User: The target is a DUSAM domain-containing protein from Archangiaceae: MNEPHDWDKVLGLYARLERNEAIEPNADVHALCRRVARDVAISDDDAERALLTTQGTETLVREMRRRIFEGSRRLSRAFAESDRRKKSGDVAGAREVLEGVLAVEIVPLYRQHATTMLDYVDDPED

The starting antibody Fv, with heavy (HC) and light (LC) chains each numbered sequentially, is: VH: QVQLQQSGPEDVKPGASVKISCKASGYPITSRGVDMNWVKQSPGKGLEWLAHIMRNEEKVYNPSLKSRATLTVDKSSSTVYLELRSLTSEDSSVYYCARTILGSLGLVMAYWGQGTTVTVSS VL: DIVMTQTPSSLPVSLGDQASISCRSSQSLLYLYINNSLEWYLQKPGQSPKLLIYKASNRASGVPDRFSGSGSGTDFTLKISRVEAEDLGIYYCFQYGPNTSTFGAGTKLELK

Expert: All structures and binding effects here are computed by a model rather than measured.

User: What do HC R55W, L102F and S104P do as a first step?

Expert: Predicted binding is weaker than at the start. HC R55 in CDR-H2 originally forms a salt bridge with target D123, which tryptophan cannot do. In CDR-H3, HC L102 rests on target M117 and Y120, while HC S104 grazes target F79, D83 and K87. The variant cannot be placed reliably, so its contacts are unknown.

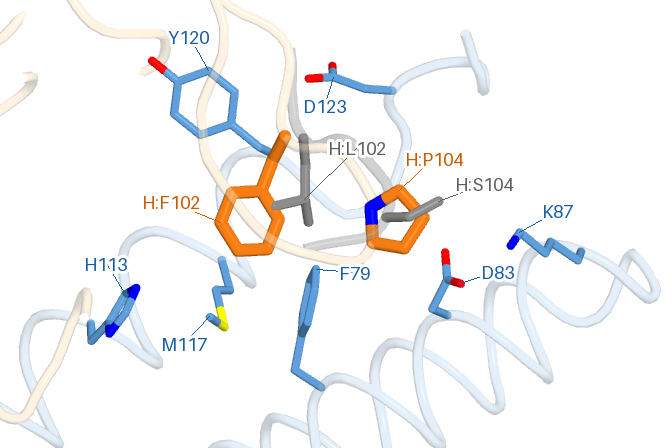
HC L102F and S104P are overlaid on the earlier pose near target F79, M117 and Y120, with old side chains gray, new ones orange and target residues blue. Throughout, dashed lines are the polar contacts of just the one model drawn; the description keeps to bonds found in a majority of the models.

User: What about HC G106A and L107I with LC S61W?

Expert: This step weakens predicted binding and leaves the pose uncertain. Only HC L107, in CDR-H3, has a steady contact beforehand, against target Y120. Isoleucine branches closer to the backbone and may fit that ring less well.

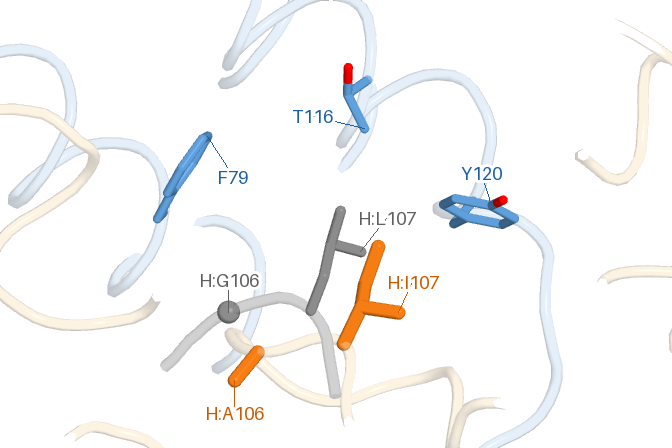
HC L107I and G106A are shown with target F79, T116 and Y120.

User: And HC I29N and L102D with LC L32H?

Expert: Predicted binding is weaker, with no dependable pose. At the start, HC I29 in CDR-H1 lies against target P124, and LC L32 has no steady partner. Aspartate at HC 102 would put a charge beside target M117 and Y120, where burial is plausibly costly.

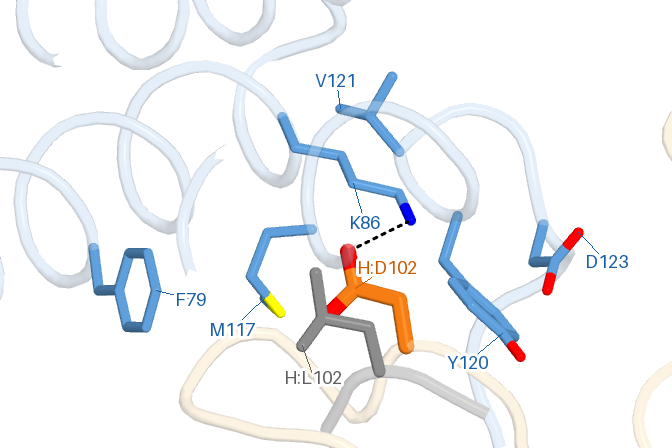
HC L102D is shown with target M117, Y120 and D123.

User: How do HC T100V and LC L32G and Y33F fare?

Expert: They give weaker predicted binding. HC T100 in CDR-H3 sits against target Y120, and valine keeps its shape but loses the hydroxyl. In CDR-L1, LC Y33 only skims target S72. Without a reliable new pose, the cause stays open.

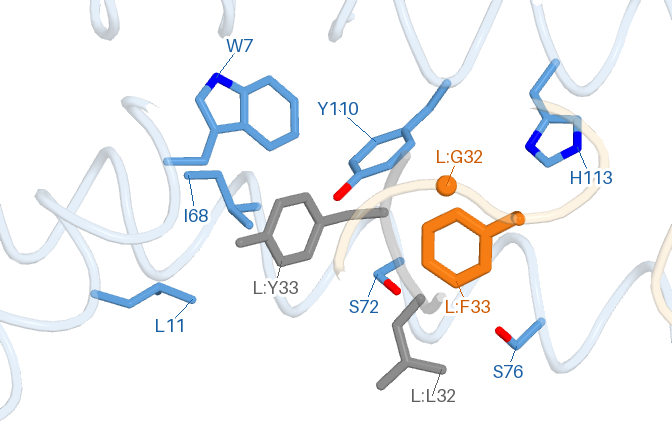
LC Y33F and L32G are overlaid on the earlier pose near target W7, S72 and Y110.

User: What happens with HC T100S and LC I34V and S61T?

Expert: Predicted binding is weaker, so the start remains the current lead. Neither LC position has a steady contact beforehand. Serine at HC 100 removes a methyl group beside target Y120, which may matter, but the variant's placement is uncertain.

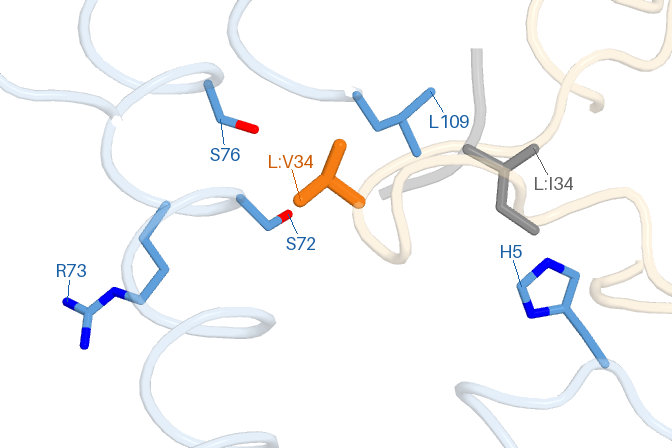
LC I34V is overlaid on the earlier pose near target S72, R73 and S76.

User: What about HC I29V, L102S and G103R?

Expert: Predicted binding is much stronger, and this becomes the current lead. HC S102 gives up leucine's contact with target M117 but keeps target Y120 and the backbone hydrogen bond to target D123. HC L105 now meets target S82 and M117, and HC S104 gains a backbone hydrogen bond to target E125. HC R103 only brushes that glutamate, and HC V29 loses target P124. The small serine may let CDR-H3 settle closer, though no change is isolated.

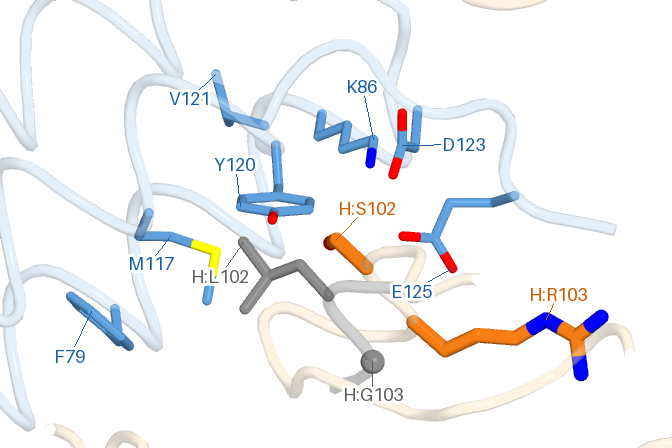
HC L102S and G103R are shown with target M117, Y120, D123 and E125.

User: What follows from HC S102R and S104T?

Expert: Predicted binding is much weaker than the current lead's. HC R102 reaches widely, hydrogen bonding to target S82 and forming a salt bridge with target D83. However, HC L105 loses target S82, D83 and M117, and HC T104 lacks serine's hydrogen bonds to target K87 and E125. Arginine seems to win its contacts at its neighbours' expense.

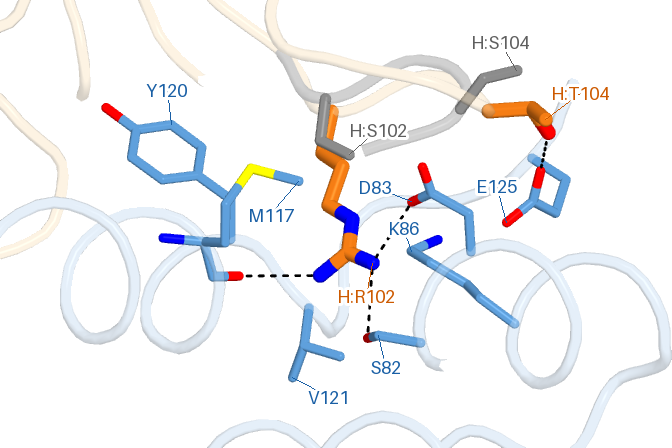
HC S102R and S104T are shown with target S82, D83, M117 and E125.

User: And HC S104P with LC L32F?

Expert: The pair makes predicted binding much weaker. Proline, lacking both a hydroxyl and a backbone NH, touches target D83 but loses the bonds to target K87 and E125. HC L105 also leaves target S82 and D83. LC F32 trades target L109 for H5 and W7, apparently without offsetting the CDR-H3 losses.

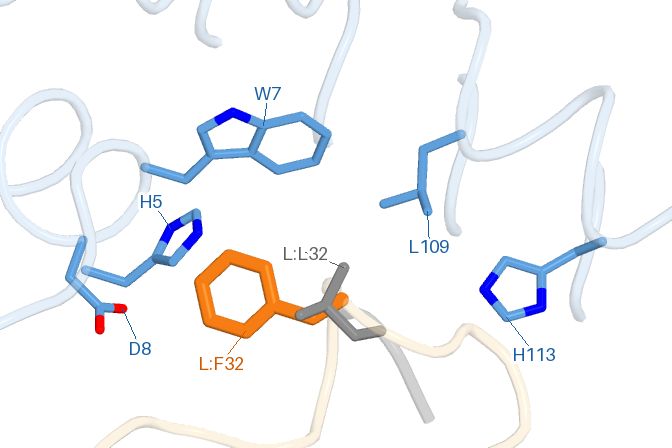
LC L32F is shown with target H5, W7 and L109.

User: How about HC N56H and T100M?

Expert: Predicted binding is much weaker. HC H56 in CDR-H2 turns a faint contact with target D119 into a hydrogen bond, and HC M100 stays against target Y120. Yet HC R55 loses its backbone bond to that tyrosine, and LC I34 and P98 lose target S76 and L109, respectively. The local gain may disturb the wider fit.

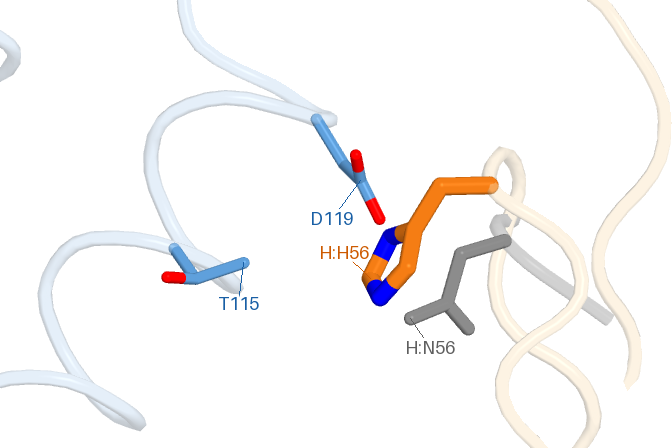
HC N56H is shown with target T115 and D119.

User: What do HC T100L, I101Y and G106N do?

Expert: These CDR-H3 changes leave predicted binding much weaker. HC Y101 adds packing against target D123 and P124, HC L100 keeps target Y120, and HC N106 has no steady partner. Backbone hydrogen bonds from HC R55 to target Y120 and from LC P98 to target Q112 disappear, perhaps outweighing the added packing.

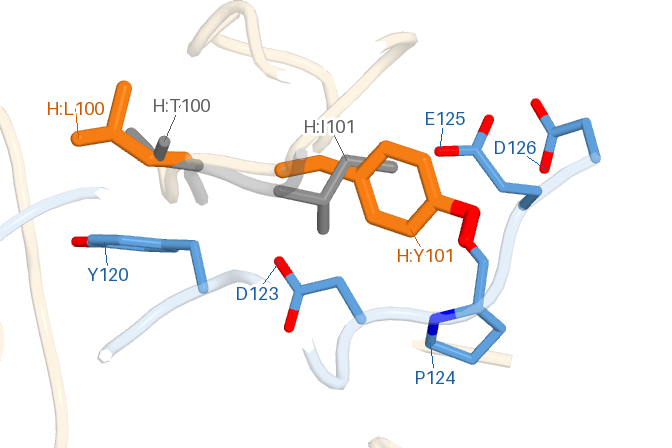
HC I101Y and T100L are shown with target Y120, D123 and P124.

User: And HC D35N and S102Y with LC Y31E?

Expert: Predicted binding is much weaker, and no trustworthy pose emerges. In the current lead, HC D35 in CDR-H1 hydrogen bonds to target Y120, HC S102 sits beside the same ring, and LC Y31 lies against target W7. Altered hydrogen bonding, crowding and lost aromatic packing could each contribute.

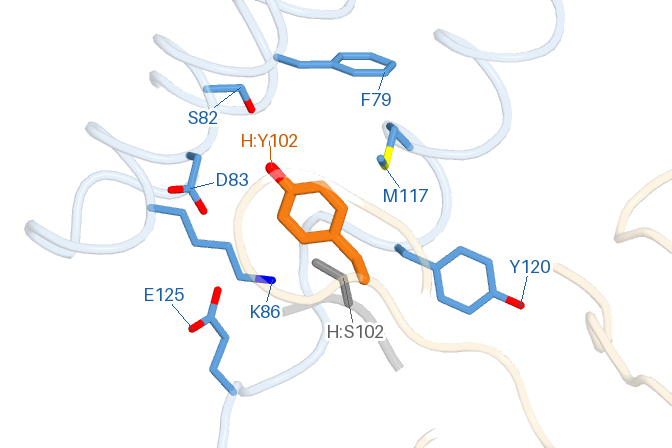
HC S102Y is shown with target F79, K86, M117 and Y120.

User: What about HC R55K with LC I34P and Y96F?

Expert: This step gives weaker predicted binding. HC K55 keeps the salt bridge to target D123 and adds target D122, but the pose shifts. LC P34 only grazes target S72, where isoleucine covers target L75, S76 and F79; LC 96 has no steady contact either way. HC S104 loses its bond to target K87, and HC L105 leaves target S82 and D83, which may explain the decline.

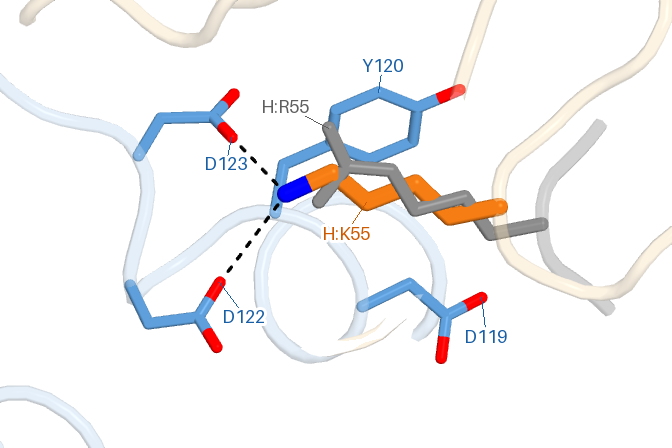
HC R55K is shown with target D119, Y120, D122 and D123.

User: How do HC Y27I, E58K and L105M fare?

Expert: Predicted binding is stronger, and all three changes enter the current lead. HC M105 keeps leucine's contacts with target F79, S82, D83 and M117 and adds target K86, suggesting that a longer, flexible chain suits this helical surface. HC I27 loses a faint contact with target P124, and HC K58 just reaches target Q112. HC T30 and S31 gain hydrogen bonds to the target's D122 backbone and D123, so methionine cannot take sole credit.

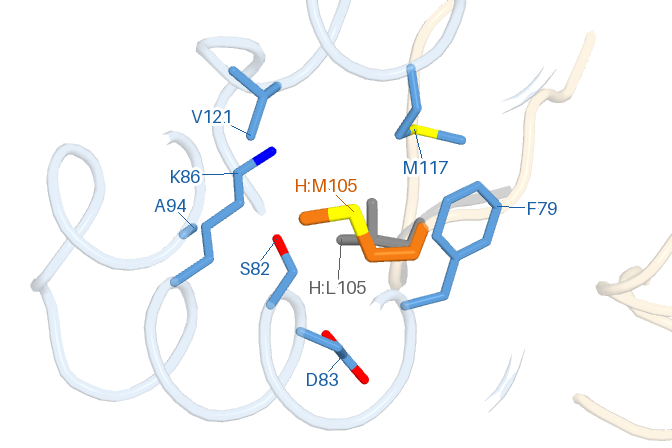
HC L105M is shown with target F79, S82, D83, K86 and M117.

User: What happens with HC P28S and LC Y33N and P98L?

Expert: Predicted binding is about the same, so the current lead stays. LC N33 sits more firmly against target H113. LC L98 in CDR-L3 reaches target T116 but loses target L109 and the backbone bond to target Q112. HC S28 lets go of target P124, and HC T30 and S31 lose their hydrogen bonds. Gains and losses appear to cancel.

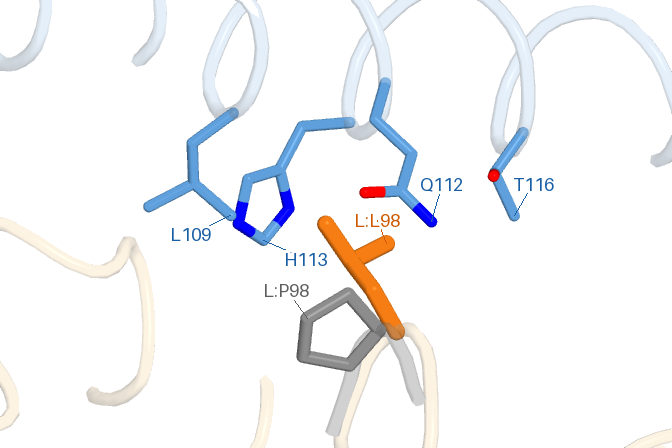
LC P98L is shown with target L109, Q112, H113 and T116.

User: And HC S31A, N56R and T100K?

Expert: Predicted binding is essentially unchanged, and these changes are not kept. HC A31 loses the hydrogen bond to target D123, and HC K100 only skims target Y120. Closer packing of HC R56 against target D119 may compensate.

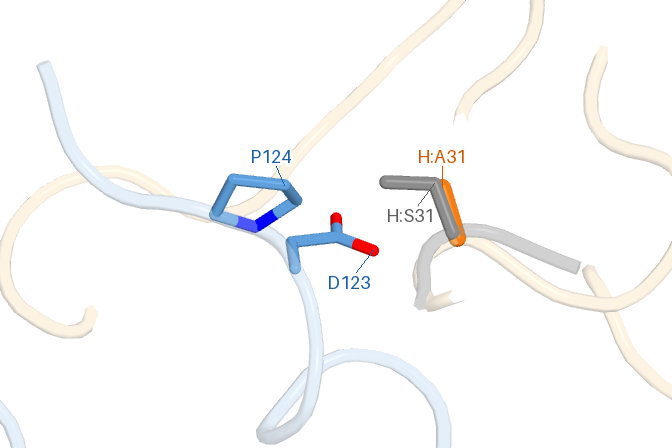
HC S31A is shown with target D123 and P124.

User: What about LC Y33N and I34P?

Expert: Predicted binding is stronger, making this the current lead. LC P34 keeps isoleucine's contacts with target S72 and L75, adds target Y110 and makes a backbone hydrogen bond to target S76. LC N33, like the tyrosine, only brushes target H113, and LC L32 loses target L109. Proline may hold CDR-L1 in a suitable shape. Each change also appears in an earlier step that brings no gain, so context seems to matter.

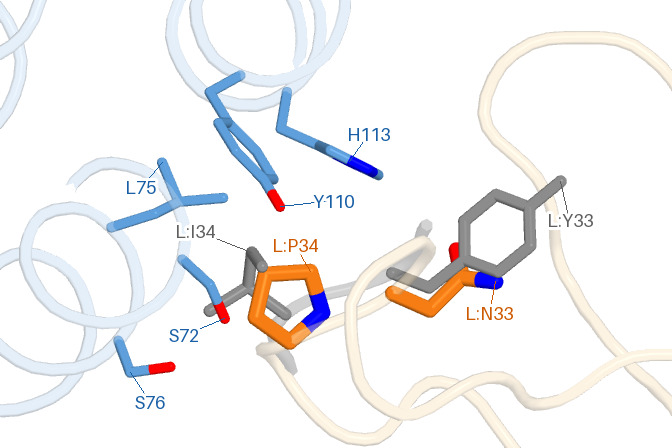
LC I34P and Y33N are shown with target S72, L75, S76, Y110 and H113.

User: Which design is best overall?

Expert: The current lead is, with much stronger predicted binding than the start and a confidently modelled interface. It carries HC Y27I, I29V, E58K, L102S, G103R and L105M, plus LC Y33N and I34P: VH: QVQLQQSGPEDVKPGASVKISCKASGIPVTSRGVDMNWVKQSPGKGLEWLAHIMRNEKKVYNPSLKSRATLTVDKSSSTVYLELRSLTSEDSSVYYCARTISRSMGLVMAYWGQGTTVTVSS VL: DIVMTQTPSSLPVSLGDQASISCRSSQSLLYLNPNNSLEWYLQKPGQSPKLLIYKASNRASGVPDRFSGSGSGTDFTLKISRVEAEDLGIYYCFQYGPNTSTFGAGTKLELK

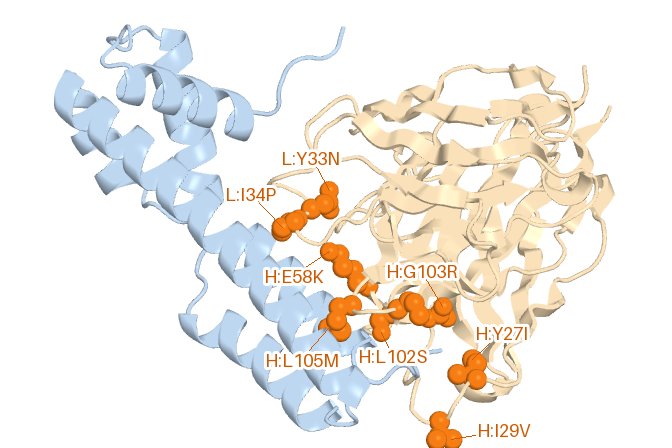
The final complex shows the target in pale blue and the binder in pale orange, with side chains that differ from the start as orange spheres.

User: What does this target want from a binder?

Expert: The predictions favor surrounding target Y120 with HC D35, R55, T100, S102 and L107, combining hydrogen bonds with packing. The target's acidic tail suits polar and basic partners: HC T30 at D122, HC S31 and R55 at D123, HC S104 at E125 and HC R103 at D126.

On the target's helices, they favor largely nonpolar side chains: flexible HC M105 against F79 and M117, aromatic LC Y31 against L11, I68 and F69, LC P34 against L75 and Y110, and LC P98 against L109 and H113.

They favor serine at HC 102 and 104, and disfavor designs with aromatic or charged residues at HC 102, proline or threonine at HC 104, or new contacts that displace HC L105. Because the changes come in groups, these preferences remain inferences.